Minibinder variants against the RNA chaperone ProQ

The target was the RNA chaperone ProQ from Haemophilus influenzae.

Target sequence: MQTEVQKLTNAKAIITYLAEKFPLCFVLEGEAKPLKIGLFQDLAEALQDDERVSKTQLRQALRQYTSNWRYLYGCREGAVRVDLQGNPAGVLDAEHVAHAAQQLAEAKARFAEKRAAAKKAQQKKHPRKPANKNLKKESKLSLSAVDFSQISVGSVVKVKAGDNAKKATVVEVLKDSARVELENGLIMNVAADRLFA

Starting binder sequence: SEVMPLLRQLRREAQIIIDKIERRGSSKENQEISIEIIDLFEKMIKRVMRAKRKGPLSEKEEERLIDEINETLEDINELQNESDELYFKANK

All structures and outcomes here were predicted by computation, and none was checked by experiment.

1. The first step made the binder mutations E13Q and I35D. E13, on helix 1, had formed a salt bridge with target K12, and I35, on helix 2, had rested against target A161 and M188. The variant and the starting design were predicted to bind about the same, so the start was retained. Q13 only grazed K12, while D35 traded M188 for a salt bridge with target R194 and a hydrogen bond to the target's G162 backbone. Gains and losses may have cancelled.

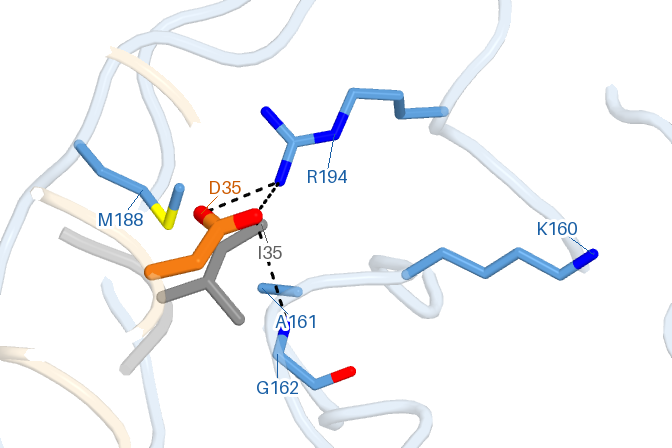
I35D, with the old side chain in gray, the new one in orange, and target residues including A161, G162, M188 and R194 in blue. Dashes in these pictures mark polar contacts in a single prediction; the text counts only contacts that most of the models share.

2. E13Q was paired with E78D on helix 3. The two glutamates had contacted target K12 and F111, respectively. The modelled interface was about as good as that of the best design so far, and neither mutation was kept. Q13 brushed target T9 and K12, and the shorter D78 still reached F111, which may explain the tolerance.

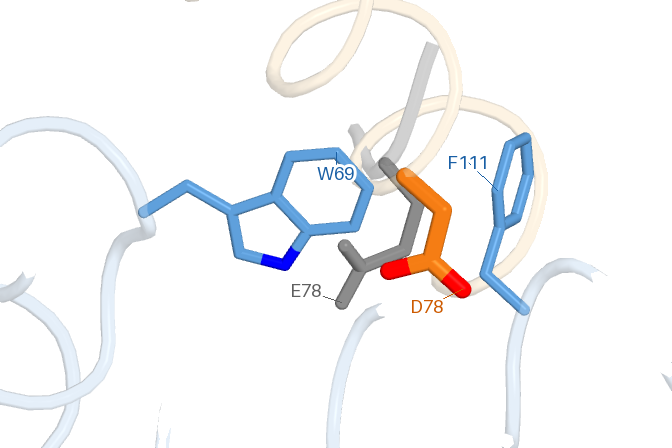
E78D beside target W69 and F111.

3. E22Y and E36Y replaced two acids with tyrosines. E22 had paired with target R179, touched M188 and hydrogen-bonded to the N189 backbone; E36 had paired with target R115. Given these mutations, the variant was expected to fall short of the best design so far in binding, and it was dropped. Y22 hydrogen-bonded to N189 and Y36 lay against R115, but both salt bridges were gone. One or both arginines probably preferred an acidic partner.

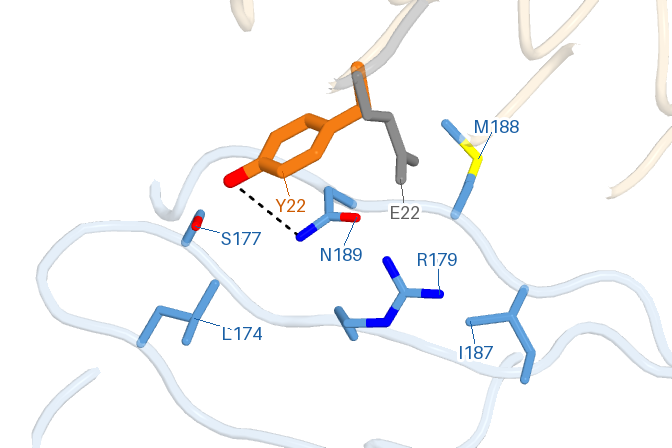
E22Y with target R179, M188 and N189.

4. I35D was combined with I45Y, also on helix 2. I35 had touched target A161 and M188, and I45 had touched target N184. The variant was predicted to bind slightly more strongly and became the best design so far. D35 kept A161 and formed a salt bridge with target R194, while Y45 stayed against N184. Since I35D had brought no gain alongside E13Q, the broader tyrosine may have helped, though neither mutation was tested alone.

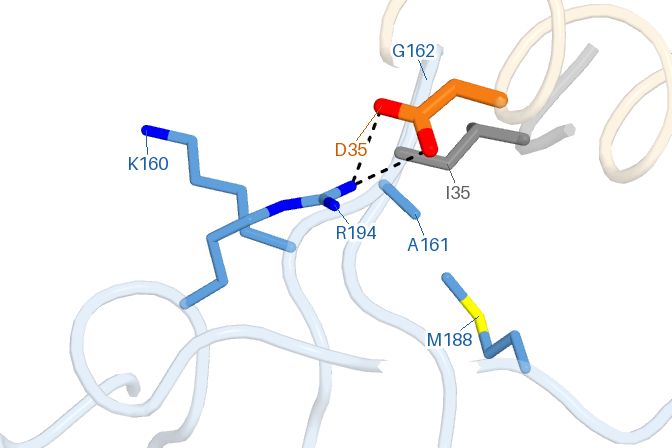
I35D among target A161, M188 and R194.

5. R11K and K92Q changed two basic residues. R11 had lain across target G185 and L186 and hydrogen-bonded to the N184 backbone; the binder's terminal K92 had sat near the positive target R76. Predicted binding moved in neither direction, and both were set aside. K11 kept the packing without the hydrogen bond, while Q92 removed the like-charge pairing and hydrogen-bonded to target Y73, possibly an even trade.

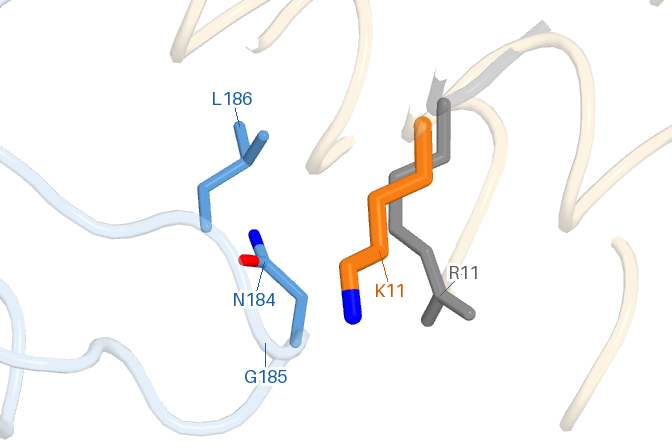
R11K against target N184, G185 and L186.

6. E13Q was tried with E82F on helix 3. E13 had paired with target K12, while E82 had touched target W69 and F111 and formed a salt bridge with R115. Against the best design so far, the variant was predicted to bind slightly tighter, and both mutations were carried forward. Q13 leaned on K12, and F82 contacted W69, F111 and R115. A phenyl ring plausibly suited this aromatic patch better than a carboxylate, although the step did not isolate it.

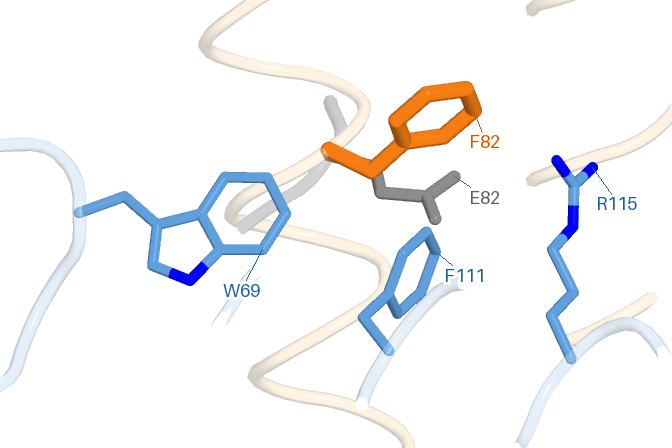
E82F with target W69, F111 and R115.

7. L79W enlarged a helix 3 residue that had rested on target F111. The computed interface was roughly equal to that of the best design so far, so leucine stayed. W79 reached target R115 as well as F111, but binder E36 lost its salt bridge with R115, perhaps offsetting the added surface.

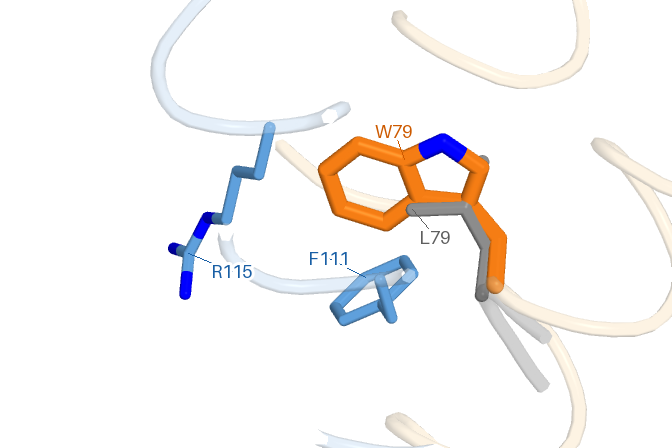
L79W beside target F111 and R115.

8. This step made E2N and D75Q. E2, near the binder's N terminus, had no lasting target contact, and D75, on helix 3, had paired with target K114. With these mutations, the variant was expected to match the best design so far in binding, and it was not kept. Neither amide held a steady contact, suggesting that the D75 salt bridge contributed little, perhaps because binder E78 also paired with K114.

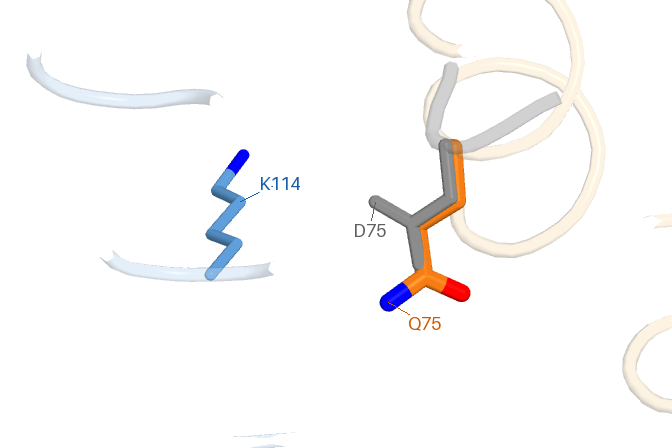
D75Q near target K114.

9. R11Y was combined with F82I. R11 had engaged target N184, G185 and L186, and F82 had met target W69, F111 and R115. The variant was predicted to bind less strongly and was discarded. Y11 shifted the backbone hydrogen bond from N184 to G185, while I82 kept the aromatic neighbours but lost R115. Either change could have been responsible.

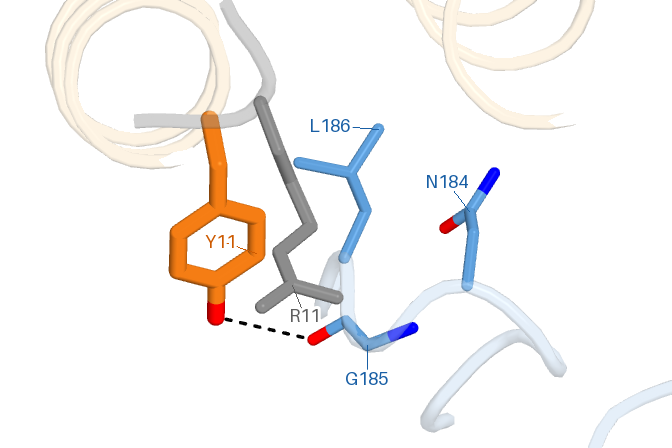
R11Y against target N184, G185 and L186.

10. F82I was next paired with A14V on helix 1. A14 had only skimmed target L186, while F82 had spanned target W69, F111 and R115. The direction of predicted binding was downward, and neither mutation was retained. V14 made fuller contact with L186, but binder I18 lost its own, and I82 again missed R115. Two declines sharing F82I suggested that a branched aliphatic side chain substituted poorly for the flat ring.

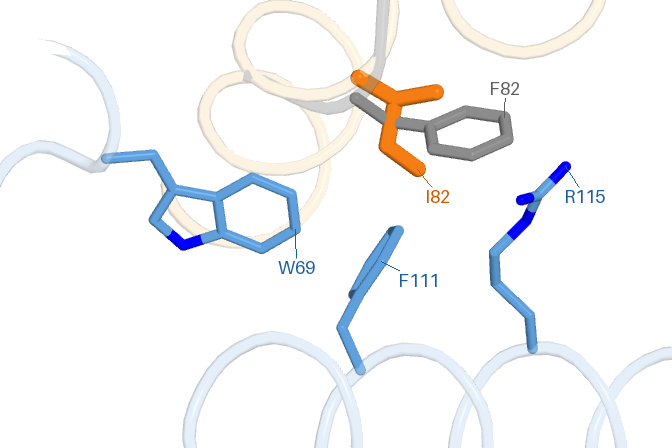
F82I with target W69, F111 and R115.

11. F82W alone enlarged the ring that had contacted target W69, F111 and R115. Compared with the best design so far, the variant was predicted to bind more weakly, so phenylalanine remained. W82 touched target W69 and K108 but left F111 and R115. The indole was probably too bulky to sit where the phenyl ring had.

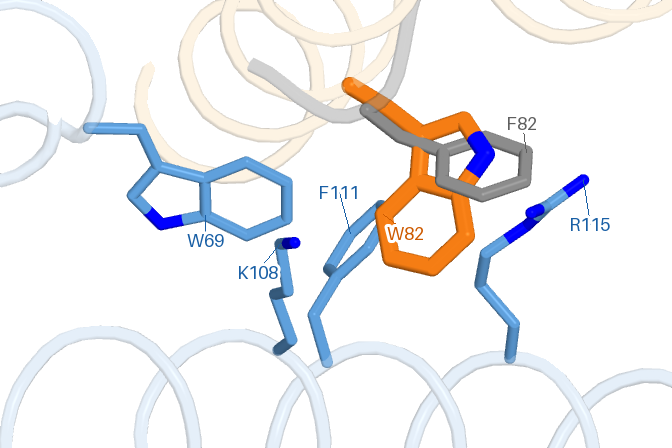
F82W among target W69, K108, F111 and R115.

12. Q31I replaced a helix 2 glutamine that had lain against target R194. The modelled interface was slightly better than that of the best design so far, and the mutation was kept. I31 hardly reached R194, so its own contacts did not explain the gain. Neighbouring binder E32 acquired a salt bridge with target K119, a possible indirect benefit.

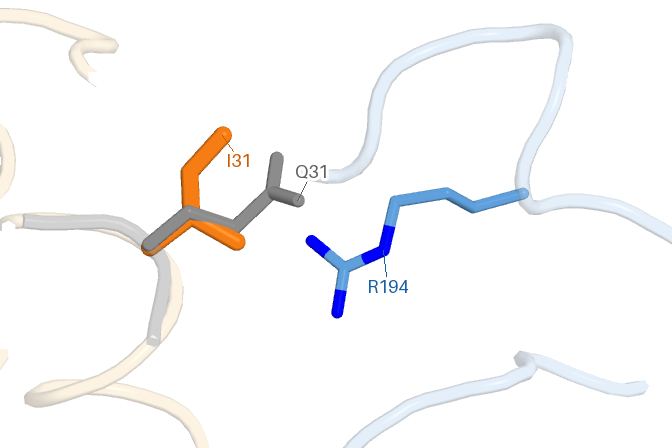
Q31I near target R194.

13. L6Y on helix 1 came with Q80E on helix 3. L6 had grazed target T9, and Q80 had hydrogen-bonded to target K12. Given this pair, the variant was expected to slightly surpass the best design so far in binding, and both were carried forward. Y6 had no stable contact in this model, while E80 formed a salt bridge with K12. The charge pairing seemed the likelier cause, though it was not tested separately.

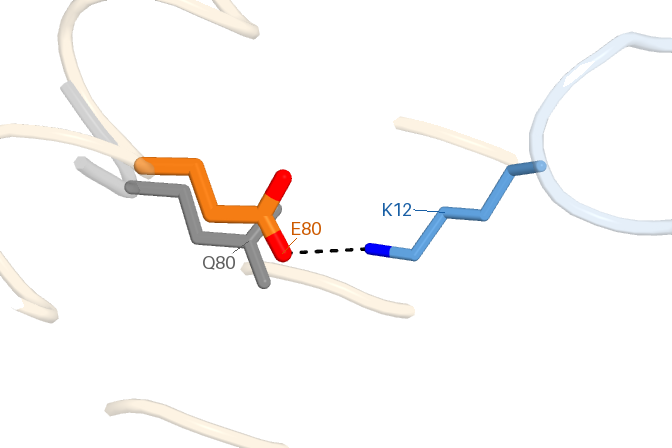
Q80E beside target K12.

14. I38V and E42D shortened two helix 2 side chains. I38 had touched target K166, L186 and M188, and E42 had formed a salt bridge with K166. The variant was predicted to bind about as strongly as the best design so far and was not adopted. V38 kept those neighbours and added target A161. D42 still touched K166 but exchanged the salt bridge for a hydrogen bond to target N184, perhaps of similar value.

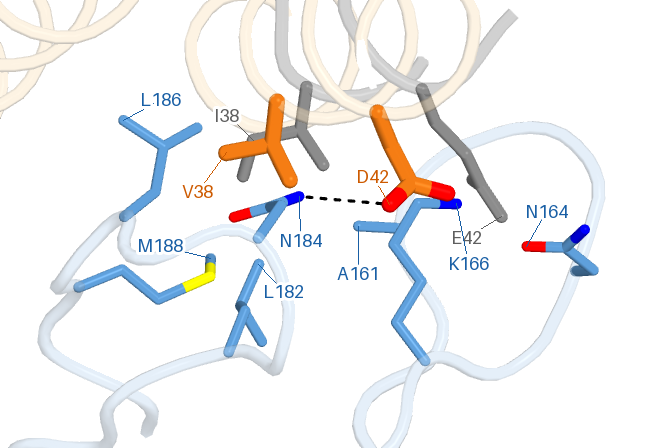
I38V and E42D with target A161, K166, N184, L186 and M188.

15. E42D was combined with F88L on helix 3. E42 had paired with target K166, and F88 had rested only on target G30. Predicted binding moved slightly upward, and both mutations were kept. D42 again hydrogen-bonded to target N184, while L88 contacted target G30, E31, R70 and Y73. The smaller leucine may have settled more closely into this site, though a contribution from D42 could not be excluded.

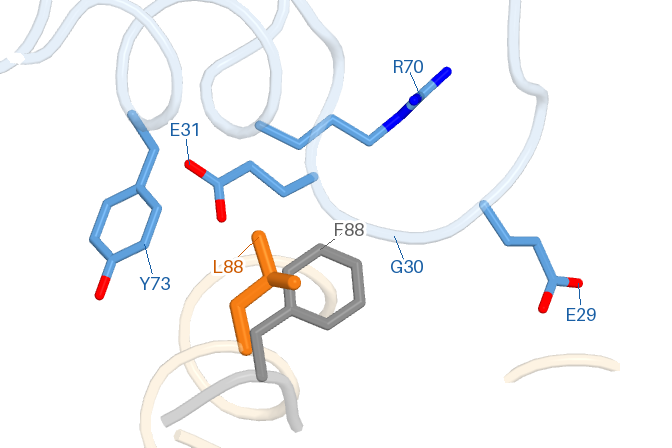
F88L among target G30, E31, R70 and Y73.

The best design overall came from step 15 and carried L6Y, E13Q, Q31I, I35D, E42D, I45Y, Q80E, E82F and F88L. Although each accepted step was slight, this design ranked far above the start in predicted binding, and its interface was modelled with confidence.

Final binder sequence: SEVMPYLRQLRRQAQIIIDKIERRGSSKENIEISDEIIDLFDKMYKRVMRAKRKGPLSEKEEERLIDEINETLEDINELENFSDELYLKANK

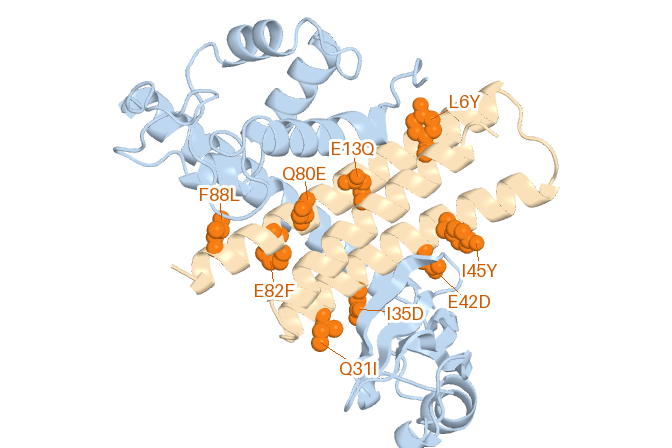
The final complex, with the target in pale blue, the binder in pale orange, and side chains that differ from the start as orange spheres.

The predictions favored a binder that covered two hydrophobic patches. Target W69 and F111 were met by binder L79 and F82, with phenylalanine the preferred residue tried at 82. Target L186 and M188 were covered by binder I18, I38 and F41, while binder R11, Q15 and E22 hydrogen-bonded to the nearby target backbone. Tyrosine at binder 45, aspartate at 42 and leucine at 88 were favored as parts of paired mutations, and isoleucine at 31 on its own.

Around these patches, the favored design placed acids opposite the target's basic residues: binder E22, D35, E36 and E80 faced target R179, R194, R115 and K12, respectively. The predictions argued against replacing binder E22 and E36 together with tyrosines, against tryptophan at 82 and, less directly, against isoleucine there. Extra bulk at binder 79 brought no predicted benefit.